Designing a minibinder against a cyanobacterial receiver domain

The site on this target, a response regulator receiver domain protein from Cyanophyceae, mixes nonpolar side chains and strand backbone with arginines and acids. A binder must cover the greasy surface closely, while any polar group it buries needs a partner to replace the water it loses. Every structure and outcome here comes from computational prediction, with no binding measured.

The target sequence: MEIPNRIMSILLVEDDEVDIMNVQRAFKKGNILNPLYIAANGLEALAMLRGTADQPPEVPNERRLILLDLNMPKMGGIEFLQKLRSDEKLRHIPVVILTTSNQDRDLVEAYNLNVAGYLLKPVDFVRFVELMATLNKYWSLSEMPR

The starting binder, an 83-residue helical minibinder: MSLAERMKAVARELREIERRAALEGGPSPEDFRRVRELAREASRIARRMYRELDEGSPEFRAVYQADYVSIFLIVELLALEDQ

Structure prediction before any mutation:
Amino acid sequence: MEIPNRIMSILLVEDDEVDIMNVQRAFKKGNILNPLYIAANGLEALAMLRGTADQPPEVPNERRLILLDLNMPKMGGIEFLQKLRSDEKLRHIPVVILTTSNQDRDLVEAYNLNVAGYLLKPVDFVRFVELMATLNKYWSLSEMPR
Amino acid sequence: MSLAERMKAVARELREIERRAALEGGPSPEDFRRVRELAREASRIARRMYRELDEGSPEFRAVYQADYVSIFLIVELLALEDQ
């Protein structure tokens, strides 16, 4: 049975190669079909979402999820999130923060930046992906109007 | 109410929004606002979980699981606004 609607595209914004590999392994092990895009910092992430003068956007412009590490070089996670929320075409994209510390919650709340939630890195990624697959199956069977 | 009961209530309300939205052609603007409020409440409950509960306790596990369910529902609902 093929799902007729758009599958969620996932953008991982993470500079740590080990953490990136753990997410990629979890996707393969869980047979997760969602396209996974990877940006090493906020500037690269914005380019992938917006495109550049010479390149179209890499990430499809609908049904997107961002998994964001706050601690990155160049454009850090808070600055990236601020730019995302101020961009009329990107401001609705759900963001889940990947964190090693509950102090990140206080930081995001202090900047009044809307996020969907927080996950401690990376032990429960398999469970997160399994629940995403279940929800995608449920939505396809229930068919939501556009 | 215990923290587990509060987080389960968050997940329950998110499920009701999802169910109604499926029947009514998608979430309303009021629904998106409520989902964002519930996301903030879930974050506050999770912060209290880490501060107040023993990580090995049954209540910690119950809050933790309900938080994951809530996050998934929030992601799926907010992604509909991104269409």
């Amino acid at each position: 049975m093929e799902i007729p609607n758009r599958i969620m595209s996932i953008l991982l914004v993470e500079d740590d190669e080990v953490d990136i590999m753990n997410v990629q392994r979890a996707f393969k092990k869980g047979n997760i079909l969602n396209p996974l895009y990877i940006a090493a910092n906020g500037l690269e992430a914005l380019a992938m979402l917006r495109g550049t003068a010479d390149q179209p956007p890499e990430v499809p412009n609908e049904r997107r999820l961002i998994l964001l590490d706050l601690n990155m070089p160049k454009m850090g996670g808070i600055e990236f999130l601020q730019k995302l929320r101020s961009d009329e075409k990107l401001r609705h994209i759900p963001v889940v923060i990947l964190t090693t510390s509950n102090q990140d919650r206080d930081l995001v709340e202090a900047y009044n930046l809307n996020v969907a939630g927080y996950l401690l890195k990376p032990v429960d990624f398999v469970r997160f992906v399994e629940l995403m697959a279940t929800l995608n199956k449920y939505w396809s069977l229930s068919e939501m109007p556009r | 109410m215990s923290l587990a009961e509060r987080m389960k209530a968050v997940a329950r309300e998110l499920r009701e929004i999802e169910r109604r939205a499926a029947l009514e052609g998608g979430p309303s603007p009021e629904d998106f606002r409520r989902v964002r409020e519930l996301a903030r409440e879930a974050s506050r409950i999770a912060r209290r979980m880490y501060r107040e509960l023993d990580e090995g306790s049954p209540e910690f596990r119950a809050v933790y699981q309900a938080d994951y369910v809530s996050i998934f529902l929030i992601v799926e609902l907010l992604a509909l606004e991104d269409q």

Helices 2 and 3 of the binder and its short tail make most of the starting contacts. Each round mutates the incumbent, meaning the best design so far, and is judged against it.

Round 1. The mutation is V to I at position 75, in helix 3, where valine packs against the target's M8 and L65. Predicted affinity decreases sharply. The variant has no reliable docked arrangement, so its contacts are unknown. Isoleucine adds only one carbon, which suggests that this spot has little room to spare.

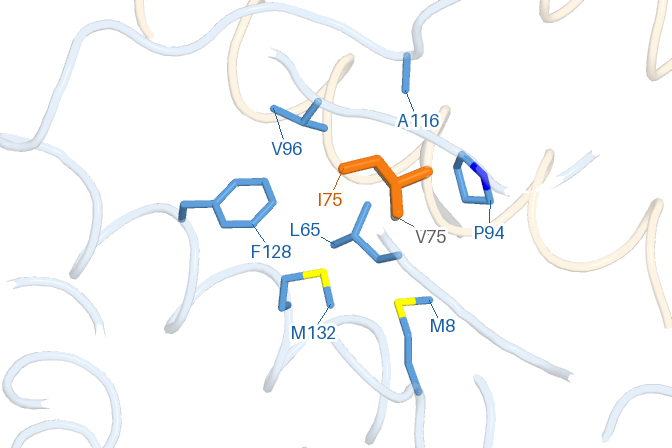
V to I at position 75, laid onto the incumbent's pose near target M8, L65 and F128, with the old side chain gray, the new one orange and target residues blue. Dashes in these pictures mark polar contacts in a single prediction; the text counts only contacts that most of the models share.

Round 2. Further along helix 3, L78 rests on the target's P94. Changing L to E at position 78 is predicted to weaken binding greatly. Glutamate still touches P94, but the binder shifts, its E18 leaves target W139, and its D82 loses a hydrogen bond to the backbone of target R63. A proline ring offers nothing to compensate a charge, so the cost probably lies in pulling the carboxylate out of water.

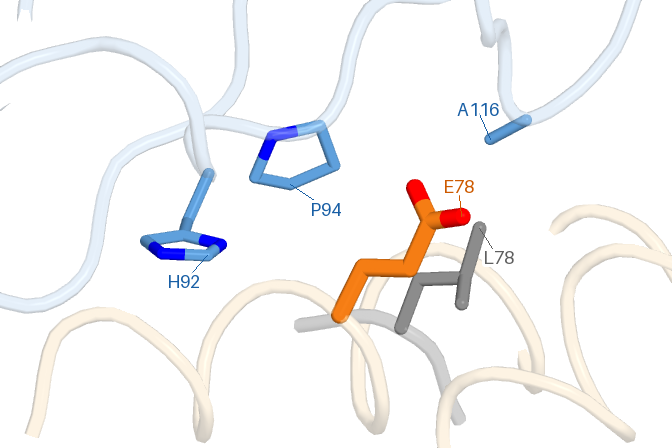
L to E at position 78, with target H92, P94 and A116.

Round 3. In the tail, E81 packs against the target's H92 and hydrogen bonds to it. With E to D at position 81, predicted affinity decreases. Aspartate keeps the packing but not the bond, and the pose moves, breaking hydrogen bonds from binder S43 to target E109 and from binder D82 to the backbone of target R63 and R64. The shorter side chain may lack the necessary reach.

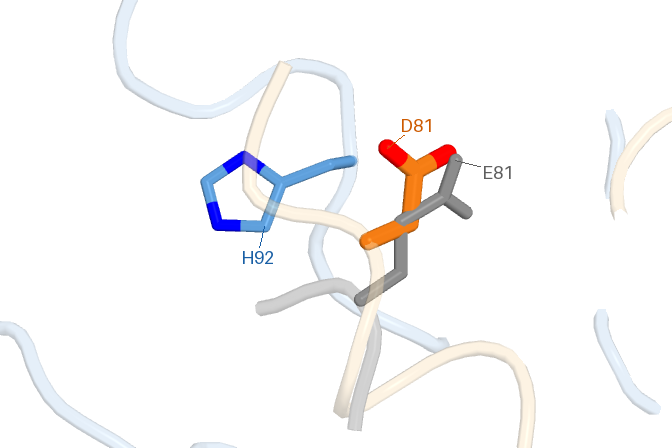
E to D at position 81, beside target H92.

Round 4. Helix 3 takes four mutations: Q to S at position 65, Y to E at position 68, I to Y at position 71 and L to M at position 78. On the target, Q65 grazes R127, I71 touches G117 and F128, and L78 touches P94, while Y68 lies against L119, D124, R127, F128 and L131 and hydrogen bonds to D124. The combination is predicted to weaken binding severely, and no dependable pose emerges. A charge at 68 or a bulky ring at 71 could disrupt the nonpolar packing, but neither is tested alone.

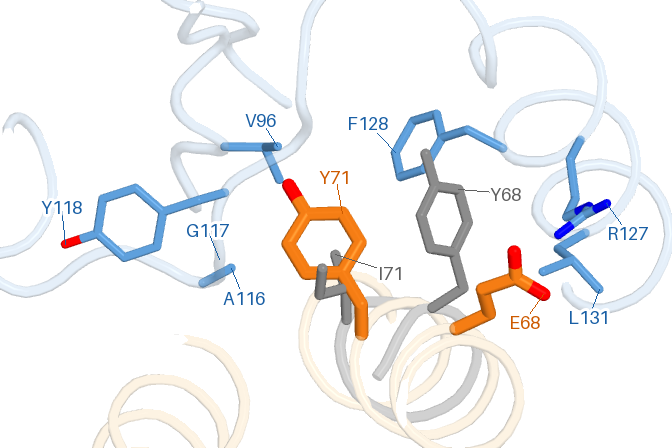
Y to E at position 68 and I to Y at position 71, laid onto the incumbent's pose near target G117, R127, F128 and L131.

Round 5. Next comes D to N at position 82. This tail aspartate forms a salt bridge with the target's R64, hydrogen bonds to the backbone of R63 and R64, and touches I93. Predicted affinity increases, and the variant becomes the incumbent. Asparagine gives up those contacts and settles against target H92. The contacts alone do not explain the gain, though a neutral amide may be cheaper to remove from water.

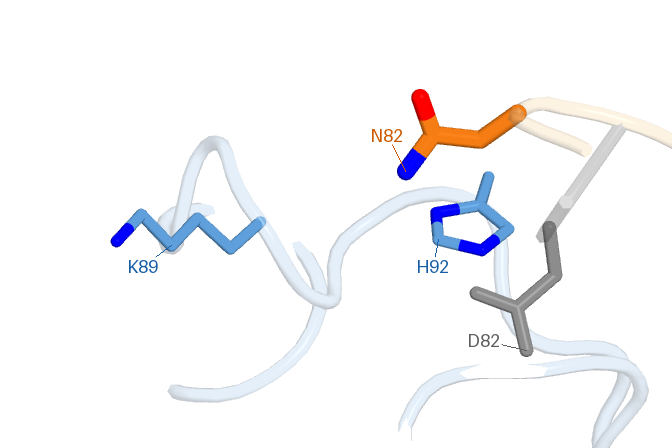
D to N at position 82, with the old binder laid onto the new pose near target K89 and H92.

Round 6. D67, in helix 3, has no persistent contact with the target. The mutation D to Y at position 67 is predicted to weaken binding. Tyrosine reaches the backbone of target Y118 and forms a hydrogen bond, but binder Y50 loses its packing on target N102. With these neighbours, accommodating the ring may cost more than the bond returns.

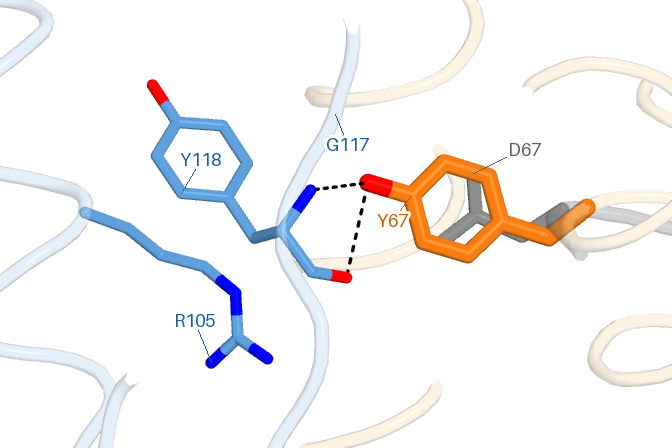
D to Y at position 67, with target R105, G117 and Y118.

Round 7. The charge is reversed, R to E at position 61, on a helix 3 residue that also lacks a steady partner. A large decrease in predicted affinity follows. The binder docks differently, with E61 against target H92, and binder R40, R47 and Y64 lose their polar links to target N114, D106 and D124, respectively. Local contacts do not say why; the arginine might matter to the binder's own structure or overall charge.

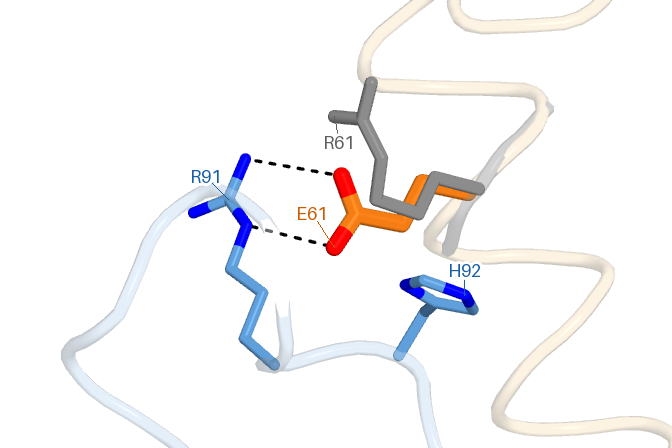
R to E at position 61, with the old binder laid onto the new pose near target R91 and H92.

Round 8. This round combines R to F at position 47, Y to L at position 64, D to Y at position 67 and L to E at position 80. R47, in helix 2, forms salt bridges with target D106 and E109. In helix 3, Y64 packs on and hydrogen bonds to target D124, D67 has no steady partner, and L80 touches target R63. Together they are predicted to strengthen binding, and all four enter the incumbent. F47 brushes target N102, L64 stays against D124, Y67 bonds to the Y118 backbone, and E80 forms salt bridges with R6 and R63. Binder I71 and A79 gain packing on target L119 and R63, respectively. No single mutation can take the credit, but since Y67 was unfavorable alone, its effect may depend on the others, or they may simply outweigh it.

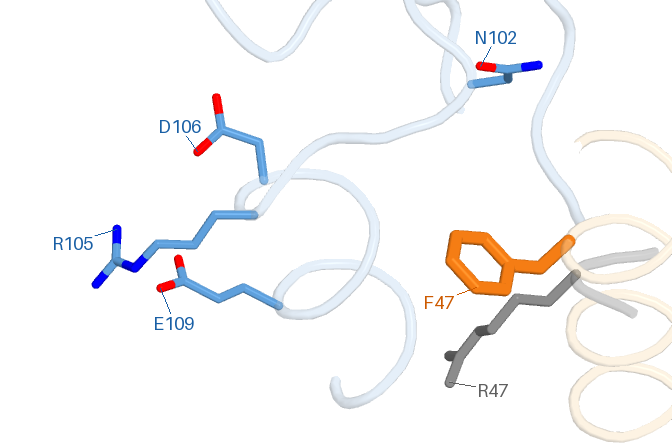
R to F at position 47, with target N102, R105, D106 and E109.

Round 9. I74, in helix 3, packs on the target's A116. After I to V at position 74, predicted affinity is essentially unchanged, and the incumbent stays. Valine keeps that contact, although binder F72 loses touch with target W139. The extra carbon of isoleucine seems to contribute little.

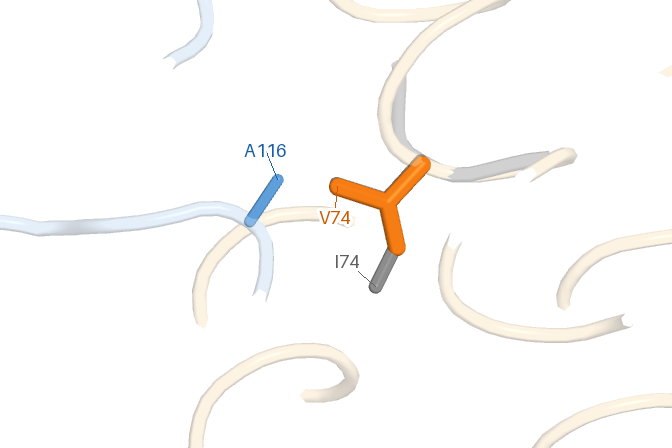
I to V at position 74, beside target A116.

Round 10. The mutation Y to L at position 68 replaces the ring that lies against target L119, D124, R127, F128 and L131 and hydrogen bonds to D124. Predicted affinity increases, so L68 is carried forward. Leucine packs only on R127 and F128, while binder L64 gains contact with R127. A more compact, wholly nonpolar side chain may let the helix seat better, enough to outweigh the lost bond.

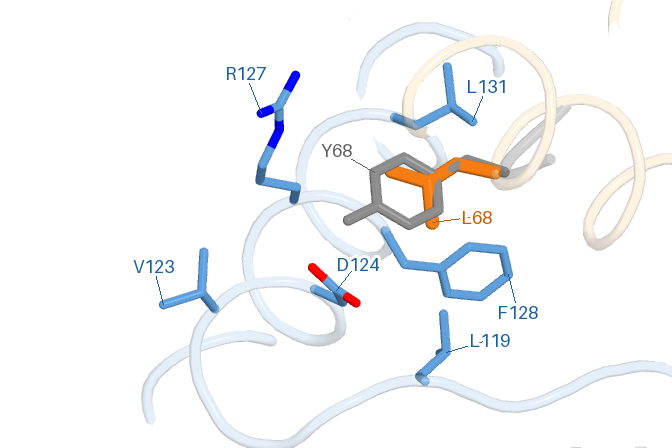
Y to L at position 68, with target L119, D124, R127, F128 and L131.

Round 11. In helix 1, E18 no longer has a steady partner on the target. Changing E to V at position 18 leaves predicted affinity about level, and it is not kept. Valine packs on target W139, and binder Q65 and Q83 gain hydrogen bonds to target R127 and R6, respectively. These peripheral additions may be too exposed to count for much.

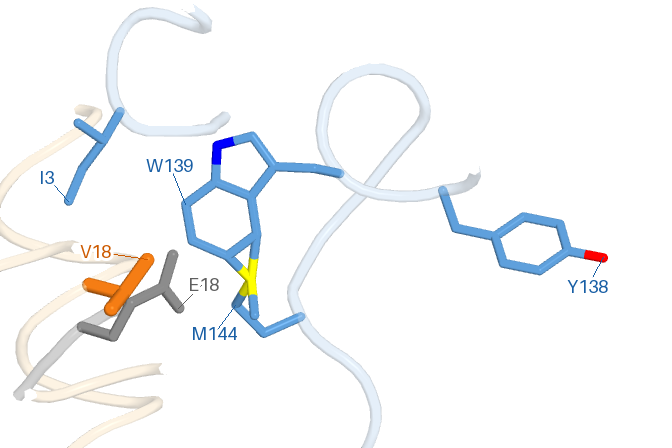
E to V at position 18, with target Y138 and W139.

Round 12. The mutations are R to P at position 36, L to H at position 68, E to M at position 76 and A to L at position 79. On the target, R36 of helix 2 skims H92 and N114, L68 packs on R127 and F128, E76 forms a salt bridge with R63, and A79 touches M8 and R63. Predicted affinity decreases steeply. P36 only skims N114, H68 adds contact with D124, M76 trades the salt bridge for packing on W139, and L79 extends to R64 and P94. Meanwhile binder V69, I71 and V75 lose target L131, L119 and M8, respectively. Extra bulk may prop helix 3 away, and proline may strain helix 2, but the causes cannot be separated.

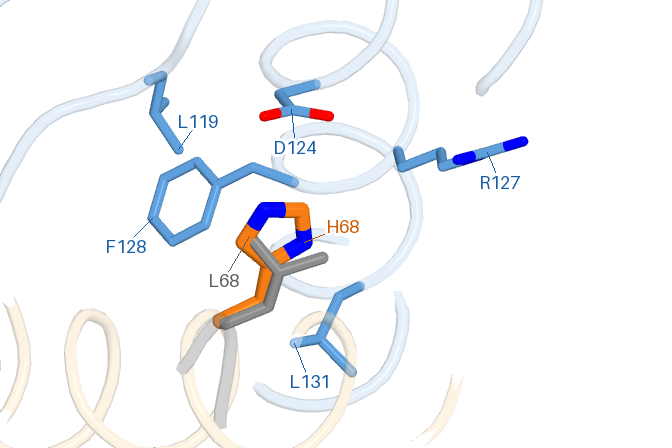
L to H at position 68, with target D124, R127 and F128.

Round 13. The binder's Y67 hydrogen bonds to the backbone of target Y118, and Y to F at position 67 removes just its hydroxyl. This is predicted to weaken binding drastically, leaving no trustworthy pose. A ring placed here probably needs the hydroxyl to satisfy the backbone it covers. That does not make tyrosine helpful in every setting, as round 6 shows.

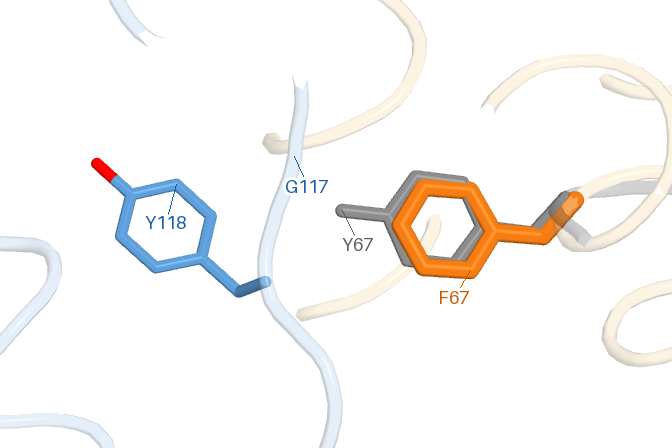
Y to F at position 67, laid onto the incumbent's pose near target G117 and Y118.

Round 14. The isoleucine against target A116 changes again, I to M at position 74. Predicted affinity barely moves, and isoleucine is retained. Methionine packs on the same alanine. Together with the valine result, this suggests a position tolerant of different nonpolar shapes.

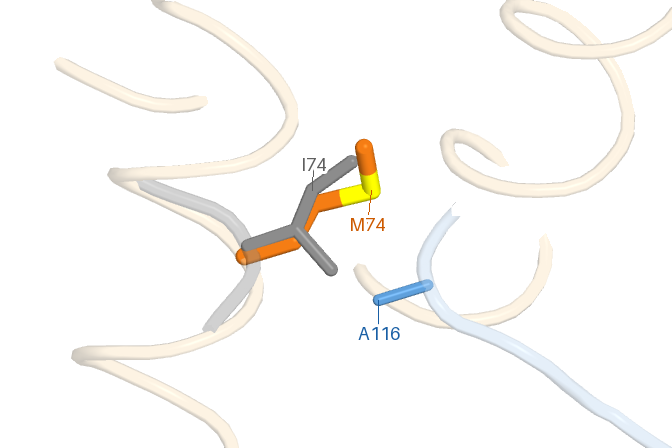
I to M at position 74, beside target A116.

Round 15. The binder's Q65 makes only glancing contact with target L131. Q to E at position 65 has no appreciable effect on predicted affinity and is not adopted. Glutamate finds no lasting partner, even with target R127 nearby, and its charge probably stays in water.

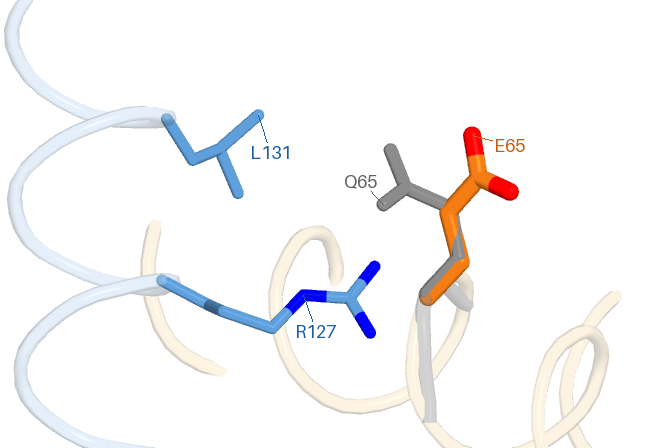
Q to E at position 65, with target R127 and L131.

Round 16. This variant carries E to K at position 18, S to R at position 43, L to A at position 68 and N to E at position 82. E18 has no steady partner. S43, in helix 2, now hydrogen bonds to target R105 and packs on Y118; L68 touches target R127 and F128; and N82 packs on and bonds to target H92. The set is predicted to weaken binding markedly. The binder moves, none of the new residues holds a stable contact, and binder A39 and R40 lose target A116 and N114, respectively. Crowding and charge repulsion at 43, or a cavity at 68, are plausible but unseparated causes.

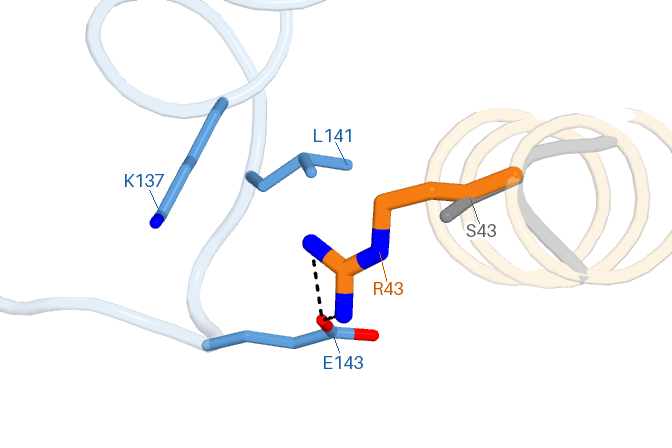
S to R at position 43, with the old binder laid onto the new pose near target K137, L141 and E143.

Round 17. E to Q at position 81 neutralizes the tail residue that packs on target H92. Predicted affinity holds roughly steady, and the incumbent stands. Q81 keeps the packing and adds a backbone hydrogen bond with H92, while binder N82 loses its own bond to that histidine. Given the aspartate result in round 3, length appears to matter more here than charge.

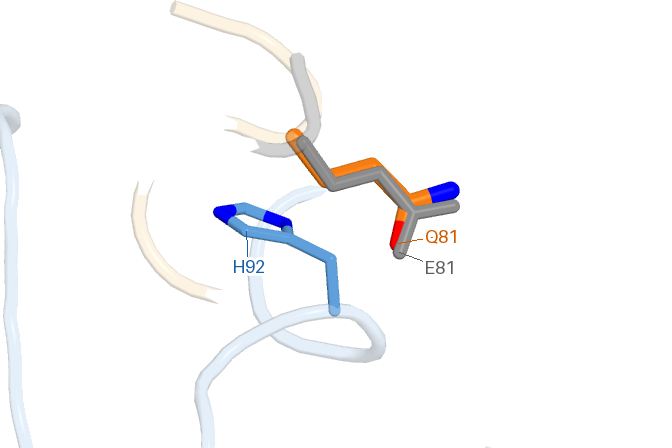
E to Q at position 81, beside target H92.

Round 18. In the incumbent, F47 packs against the target's N102 and R105. With F to N at position 47, predicted affinity decreases heavily, and no convincing pose is found. Phenylalanine and the original arginine are both large enough to reach across to the target. Asparagine is probably too short, and it is also less suited to a helix.

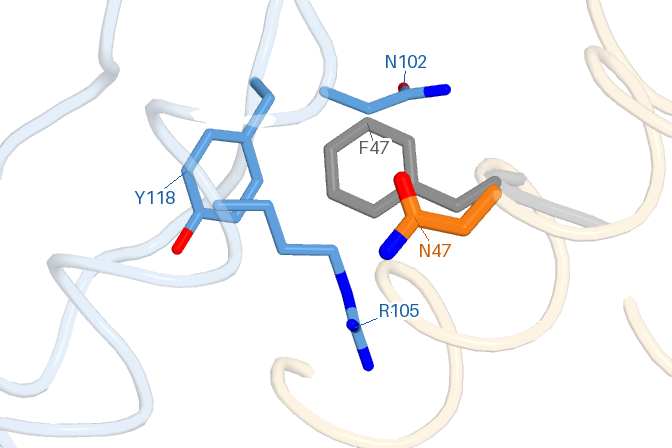
F to N at position 47, laid onto the incumbent's pose near target N102, R105 and Y118.

The best design overall is the incumbent from round 10, which differs from the start by F47, L64, Y67, L68, E80 and N82. Its predicted affinity is far higher, and its interface is modelled with confidence.

The final sequence: MSLAERMKAVARELREIERRAALEGGPSPEDFRRVRELAREASRIAFRMYRELDEGSPEFRAVLQAYLVSIFLIVELLAEENQ

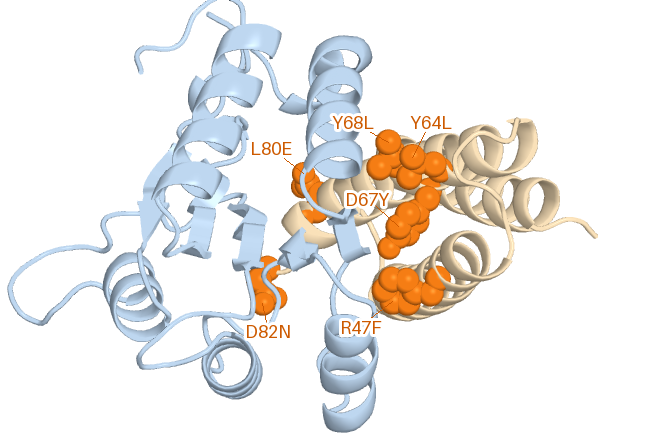
The whole final complex, with the target pale blue, the binder pale orange and the side chains that differ from the start as orange spheres.

The predictions favor a binder whose helix 3 lays closely fitted nonpolar side chains across this target. L68 and I71 meet target F128, F72 covers L135 and W139, V75 fits against M8, L65 and P94, and L78 rests on P94. Leucine is preferred over tyrosine at 68 and valine over isoleucine at 75, whereas 74 accepts isoleucine, valine or methionine. In helix 2, the predictions favor a large side chain at 47, with phenylalanine lying against target N102 and R105.

Polar groups are favored where they have a partner. In the final setting, Y67 appears to need its hydroxyl for the target's Y118 backbone. Binder E76 and E80 pair with target R63, and S43 bonds to R105, though none of these three is tested alone. Beside target H92, the predictions favor glutamate or glutamine at 81 and asparagine over aspartate at 82. They argue against extra bulk at 75, an acid at 78 or 61, a short side chain at 47 or 81, and phenylalanine at 67.